A glutamate on a loop is the landmark of this site, offering a binder both a charged side chain and exposed backbone. The target is an LXG domain-containing protein from the Bacillus cereus group, possibly just one domain of it. Every structure and binding outcome described here is computed, not measured.

Target sequence: MAGINLNGFKKFLEPYDKIQKEHKQFINKLYLSDYTFKGDCGEMDRSDLWEGMERANDLYNQINALIPLIEGGFTIVETKNQEDYENKLRNLKEFKEDVVEGYEKCKRLFDPTDLERKTMSSFNVD

Starting binder, a 90-residue minibinder: SMTLRELVFEVYKQFGEEAVEEILREAGPSEENVEKIIRVLRRLAANEEEGDEEEKERLFEELKEAIKESFDNLDNAFEFIRLLINVVEQ

Here is the predicted structure of the unmutated complex.
């Protein structure tokens, strides 16, 4: 209890867990619909599309924060299956591409005004 | 920084064998793998009384391999680590 330093484990696990939980939700919603964020093929309003773009930006930032941790620090975990680590990394990079594609789809359907584009330029995913 | 085998042994020493067994069973290793890990932990605990550093190193390597055998994918290993953290932080 006292004297056990958990920081190395927590710094790695917290972002990993968040991304894994949100990955399935985002892909399911985006993949199941060409035109809707909700995945039931209903028409998404502009508020729903904006939320999709914000969520894509948040996921993009989280994935970018996690990739260097995976590349730099597996000795703590005591699993030295290099192939499994490389596959996890490849899957995250592929998920990042899916997030960018999802953002661009939402943006296209949102059809932003010049003023809205100015706001959107602050998104790292844009 | 602390490795997983070191964390497991610290939890064993501070919280007891039953706590580690419960965590392992919840995390999904087979009963065979649980028993193997516990046998190594018992030997590590006994060896602390003897003070044999060469045997300690050998047993820690055996513990590392037993843990790796029990968790052949990252998701299961991460769940095990989370359960260990929960016990330490209660």

Binder helices 1 and 4 meet the loop carrying target Glu78, while binder helix 5 lies across target Phe9, Leu13 and Tyr85. Each step swaps binder residues in the working design, the best so far.

## Step 1: p.Ile81Tyr

Binder Ile81, in helix 5, rests against target Phe9 and Leu13. The predicted effect of p.Ile81Tyr is a large loss, so isoleucine stays. The variant has no reliable pose, perhaps because a bulky ring with a polar tip cannot fit this nonpolar patch.

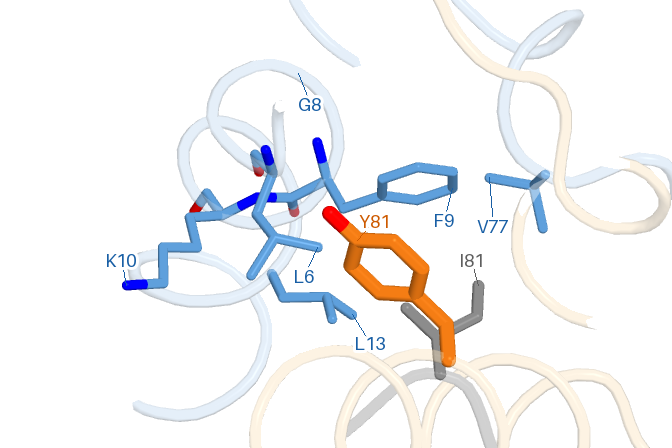
The p.Ile81Tyr swap near target Phe9, Leu13 and Val77, with the old side chain gray, the new one orange and target residues blue. Dashes in these pictures mark polar contacts in a single prediction; a bond that most other predictions lack is treated as absent in the text.

## Step 2: p.Leu74Ile

Binder Leu74, in helix 5, contacts target Thr79, Asp84, Tyr85 and Lys88, and its backbone hydrogen-bonds to Asp84. With p.Leu74Ile, the binder is predicted to engage more tightly and becomes the working design.

Isoleucine keeps these contacts except Thr79. Elsewhere, binder Ile81 gains target Val77 and binder Phe15 loses target Met1. Branching nearer the backbone may seat the helix better without sacrificing hydrophobicity.

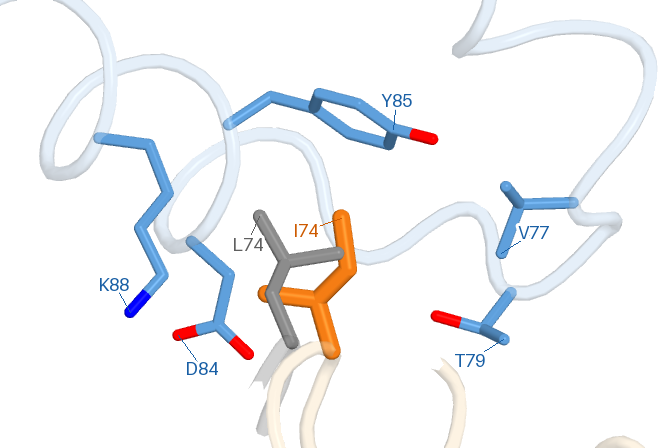
The p.Leu74Ile swap beside target Asp84, Tyr85 and Lys88.

## Step 3: p.Phe60Met and p.Glu69Asp

Binder Phe60 and Glu69, both in helix 4, have no lasting contact with the target. Together, p.Phe60Met and p.Glu69Asp boost predicted binding, and both carry forward. Neither new residue holds a steady contact either, so the interface does not explain the gain.

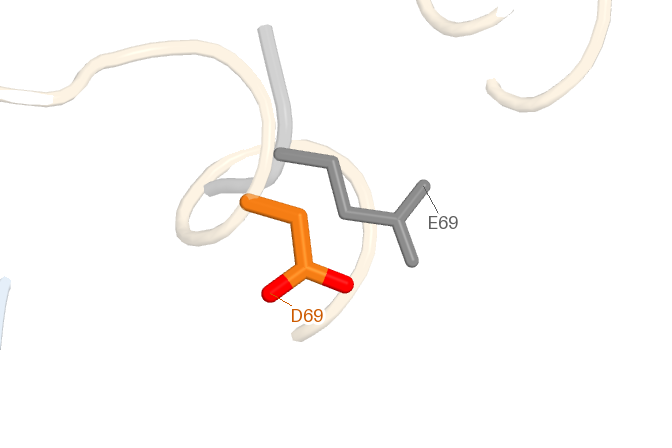
The p.Glu69Asp swap, with no target residue near enough to draw.

## Step 4: p.Asp72Ser, p.Ile81Val, p.Arg82Tyr and p.Glu89Gln

The backbone of binder loop residue Asp72 hydrogen-bonds to target Asn81. In binder helix 5, Ile81 touches target Phe9, Leu13 and Val77, while Arg82 and Glu89 form salt bridges with target Asp17 and Lys10, respectively.

The binding prediction for these swaps is a heavy loss, and they are dropped. No dependable pose emerges. Removing the charge pairs while shrinking a hydrophobic side chain may be too costly, but no one swap can be blamed.

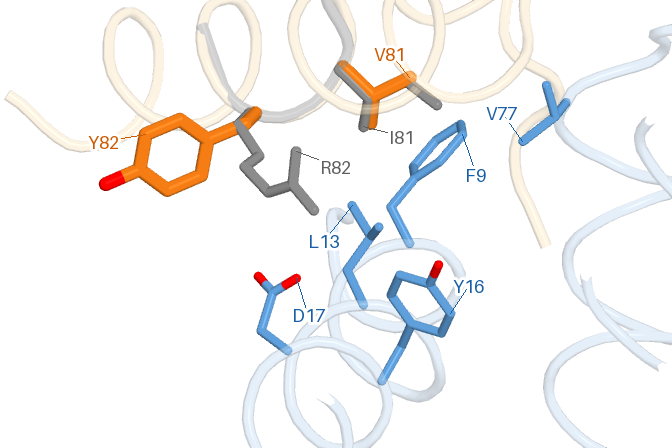
The p.Ile81Val and p.Arg82Tyr swaps, overlaid near target Phe9, Leu13 and Asp17.

## Step 5: p.Phe15Tyr, p.Lys68Gln, p.Ile85Met and p.Val88Ala

Binder Phe15, in helix 1, has an on-and-off contact with target Met1, and binder Lys68 lies along target Glu78, Thr79 and Lys80. In binder helix 5, Ile85 meets target Leu6 and Lys10, and Val88 meets target Ile4 and Leu6. The binder bearing all these swaps is expected to hold the target more tightly, and it takes over as the working design.

Binder Gln68 hydrogen-bonds to the backbone of target Glu78 and still touches Lys80, now without a like charge. Binder Met85 reaches target Leu6 and Phe9, Ala88 keeps valine's partners, and Tyr15 only grazes target Ile4. The new hydrogen bond and methionine's flexible reach are plausible contributors, though neither is isolated.

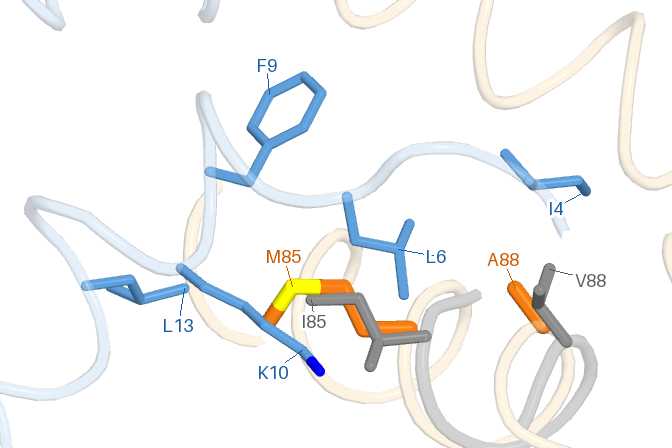
The p.Ile85Met and p.Val88Ala swaps near target Ile4, Leu6 and Phe9.

## Step 6: p.Ala77Leu

Binder Ala77, in helix 5, scarcely reaches target Val77. Introducing p.Ala77Leu improves modelled binding, and the swap is kept.

Leucine settles against target Val77 and Thr79, probably filling space that a methyl group leaves empty. Nearby, binder Gln68 gains target Thr79 and binder Phe78 gains target Tyr85.

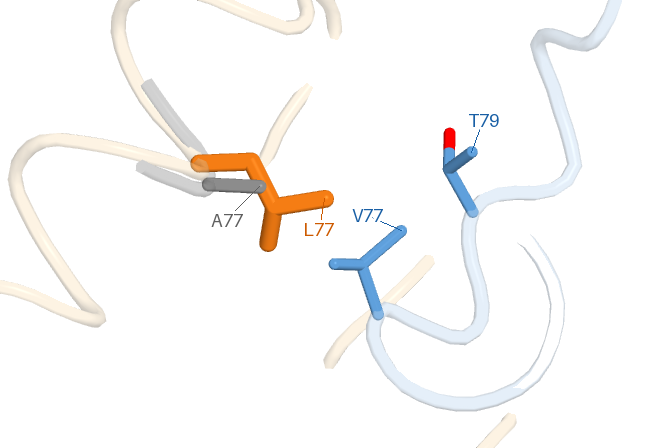
The p.Ala77Leu swap beside target Val77 and Thr79.

## Step 7: p.Ile74Gln

Binder Ile74 now nestles among target Thr79, Asp84, Tyr85 and Lys88. For p.Ile74Gln, the computed result is a steep loss, and isoleucine remains.

The variant cannot be placed with confidence. Although these target neighbors are polar or charged, their ring and carbon stems probably present a surface better suited to leucine or isoleucine than to an amide.

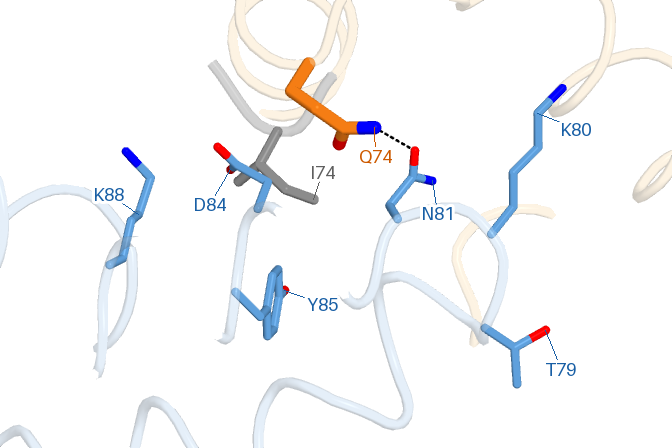
The p.Ile74Gln swap among target Thr79, Asp84, Tyr85 and Lys88.

## Step 8: p.Leu4Gln

Binder Leu4, in helix 1, leans on target Val77 and shares a backbone-to-backbone hydrogen bond with target Ile76. A binder carrying p.Leu4Gln is predicted to engage far less tightly, so it is set aside.

Glutamine touches target Val77 and Glu78 and hydrogen-bonds to the Glu78 backbone. However, the Ile76 bond disappears, as does the backbone bond from binder Arg5 to target Glu78. The new polar contact seems a poor trade for nonpolar packing and backbone alignment.

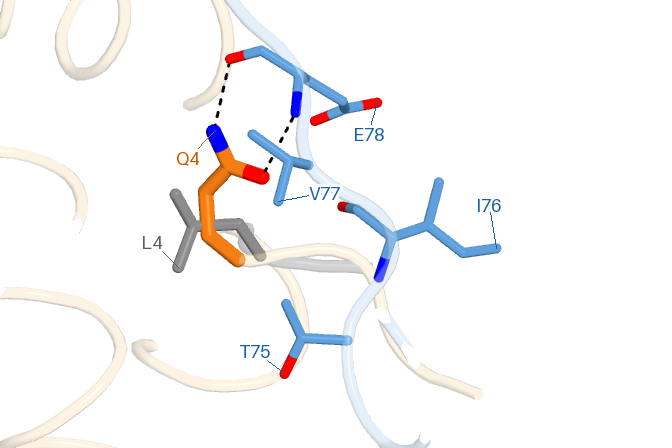
The p.Leu4Gln swap, overlaid beside target Ile76, Val77 and Glu78.

## Step 9: p.Leu4Met, p.Arg5Glu, p.Leu7Ala and p.Arg82Leu

Binder Leu4 holds target Ile76 and Val77, and binder Leu7 touches target Phe9. Binder Arg5 and Arg82 form salt bridges with target Glu78 and Asp17, respectively. Made together, these swaps severely impair predicted binding and are discarded.

No trustworthy pose results. Both salt bridges become impossible, and binder Glu5 would face a like charge, but each swap's share is unknown.

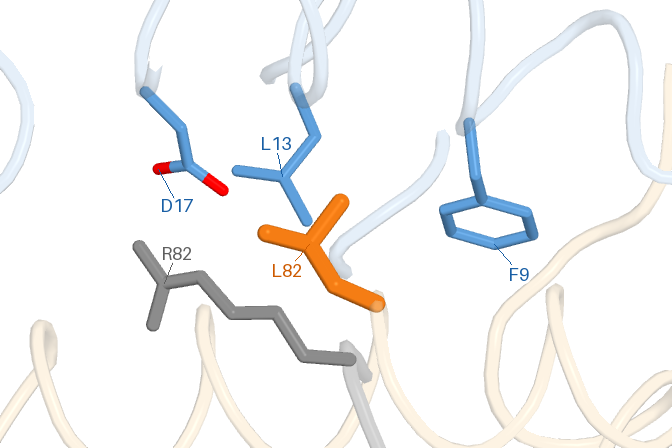
The p.Arg82Leu swap, overlaid near target Phe9, Leu13 and Asp17.

## Step 10: p.Glu89Tyr

Binder Glu89, at the end of helix 5, touches target Leu6 and pairs with target Lys10, but also sits near the like charge of target Glu14. The forecast for p.Glu89Tyr is a large loss of binding, so glutamate stays.

The pose shifts, and tyrosine finds no lasting partner. The salt bridge apparently matters more than any relief from repulsion.

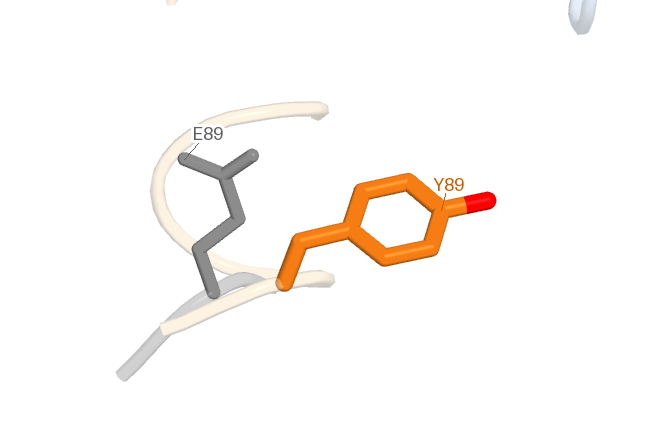
The p.Glu89Tyr swap in overlay, with no target residue near enough to draw.

## Step 11: p.Met2Val

Binder Met2, in the loop before helix 1, touches target Ile4. With p.Met2Val, the binder is expected to engage about as tightly as the working design, which stands unchanged.

Valine touches target Asn5 instead, while binder Thr3 and Leu7 pick up target Ile76 and Leu6, respectively. This end of the chain may simply exchange one peripheral contact for another.

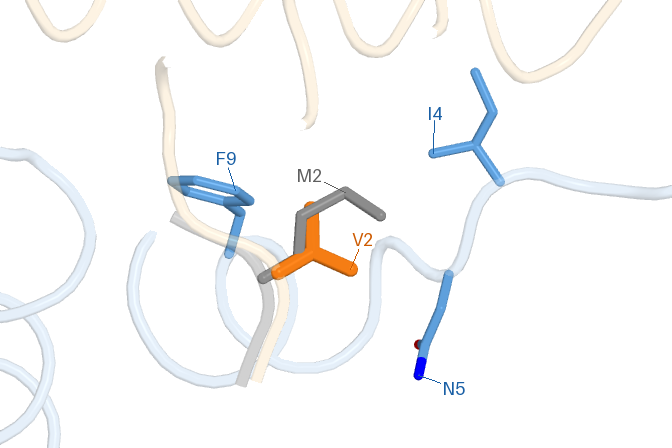
The p.Met2Val swap near target Ile4, Asn5 and Phe9.

## Step 12: p.Arg5Asn and p.Ile74His

Binder Arg5 grips target Glu78 through a salt bridge and a backbone hydrogen bond, while binder Ile74 lies against target Thr79, Asp84, Tyr85 and Lys88. Combining p.Arg5Asn with p.Ile74His sharply weakens modelled binding, and neither is kept.

The pose is uncertain. Asparagine lacks arginine's charge and reach, and histidine is polar like the glutamine of step 7, so either could be responsible.

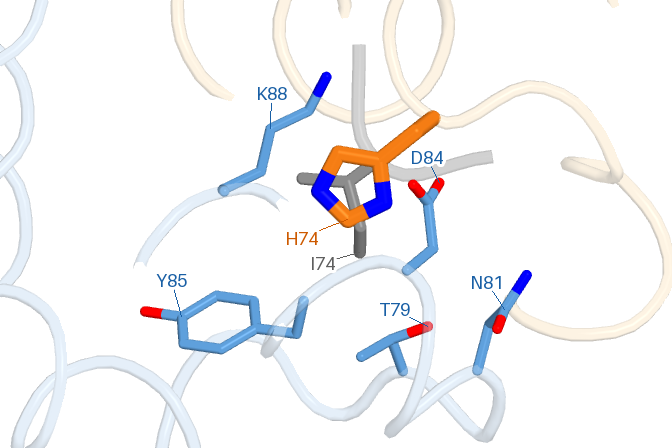
The p.Ile74His swap, overlaid among target Thr79, Asp84, Tyr85 and Lys88.

## Step 13: p.Asp72Leu and p.Met85Gln

Binder Asp72 bonds through its backbone to target Asn81, and binder Met85 now spans target Leu6, Phe9 and Lys10. The predicted outcome of p.Asp72Leu with p.Met85Gln is a major loss, so the pair is dropped.

Binder Leu72 keeps the backbone bond and adds target Lys80, but Gln85 retains only target Leu6. Binder Ile74 also loses its hydrogen bond to target Asp84. Poorer coverage of the hydrophobic patch is a likely cause, though the swaps are not separated.

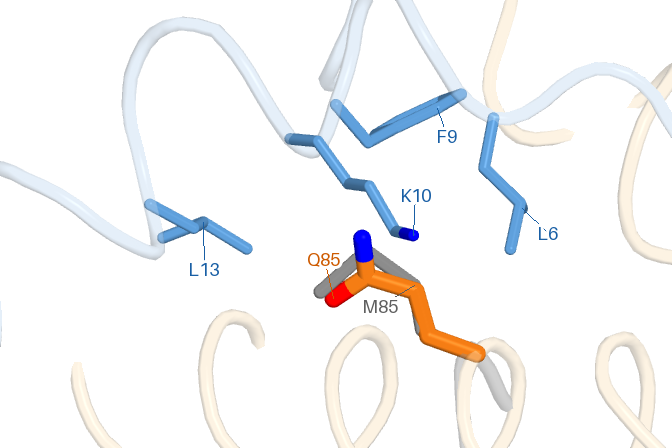
The p.Met85Gln swap near target Leu6, Phe9 and Lys10.

## Step 14: p.Arg5Gln

Binder Arg5 lies along target Glu78 and pairs with its charge. The binder bearing p.Arg5Gln alone is computed to engage much less tightly, and arginine stays.

No convincing pose is found. Glutamine can donate hydrogen bonds but cannot form a salt bridge. Every replacement tried here removes the positive charge, suggesting that this charge helps anchor helix 1.

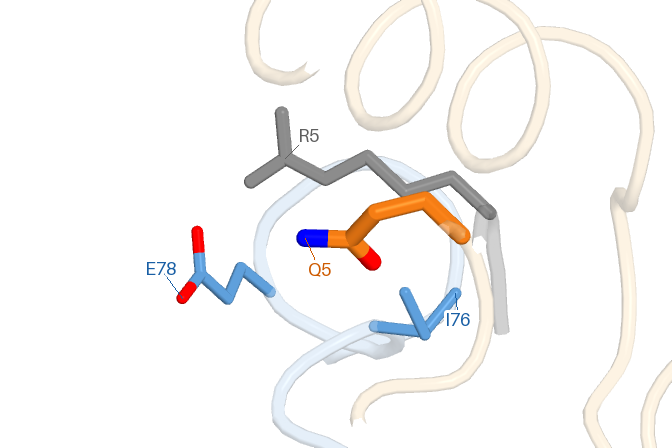
The p.Arg5Gln swap beside target Ile76 and Glu78.

## Step 15: p.Gln68Leu

Binder Gln68, in helix 4, runs along target Glu78, Thr79 and Lys80 and hydrogen-bonds to the Glu78 backbone. Placed in the working design, p.Gln68Leu greatly impairs predicted binding and is not adopted.

Leucine keeps target Thr79 and Lys80 but loses Glu78, and binder Ile81 loses target Val77. The loop's exposed backbone probably prefers a polar partner, which leucine's side chain cannot be.

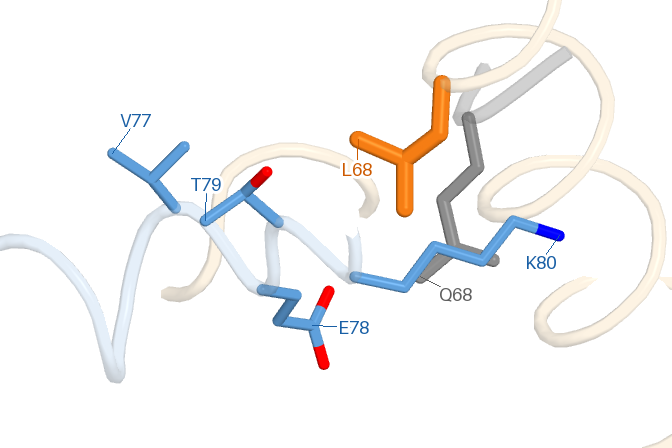
The p.Gln68Leu swap beside target Glu78, Thr79 and Lys80.

## Step 16: p.Met85Asn

Binder Met85 covers target Leu6, Phe9 and Lys10. The binding prediction for p.Met85Asn is a large loss, and methionine remains.

The variant has no well-defined pose. Asparagine seems too short and polar for a patch that accommodates isoleucine and methionine, in keeping with the glutamine of step 13.

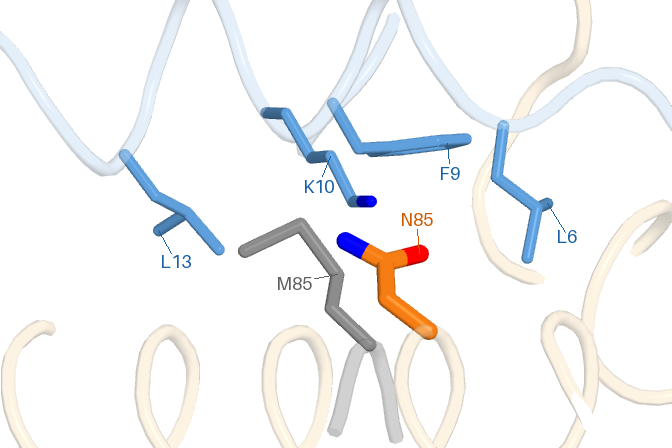
The p.Met85Asn swap near target Leu6, Phe9 and Lys10.

## What the target wants

The best design carries the swaps from steps 2, 3, 5 and 6. It is predicted to bind far better than the starting binder, with a confidently modelled interface.

Final sequence: SMTLRELVFEVYKQYGEEAVEEILREAGPSEENVEKIIRVLRRLAANEEEGDEEEKERLMEELKEAIQDSFDNIDNLFEFIRLLMNVAEQ

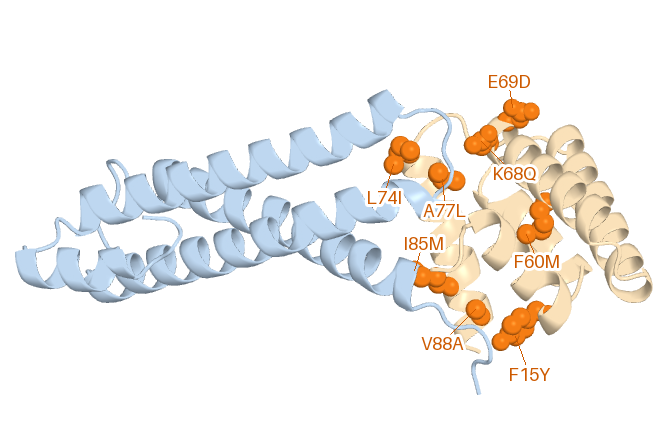
The whole final complex, with the target pale blue, the binder pale orange and side chains that differ from the start as orange spheres.

The predictions favor a hydrophobic stripe along binder helix 5. Ile74 lies against target Tyr85, Leu77 reaches target Val77 and Thr79, and Ile81 and Met85 cover target Phe9 and its neighbors. Binder Phe78, never varied, adds target Phe12, Leu13, Tyr16 and Tyr85.

Around target Glu78, the predictions favor nonpolar leucine at binder position 4, a positive charge at 5 and a hydrogen-bonding side chain at 68. Charge pairs border the stripe, with the clearest support for binder Glu89 opposite target Lys10. Binder Arg82, Asp75 and Asp69 also pair with target Asp17, Lys88 and Lys80, respectively, in the final model, though their individual worth is unsettled.

The predictions argue against polar side chains at binder positions 4, 74 and 85, tyrosine at 81 or 89, leucine at 68, and giving up the charge at 5.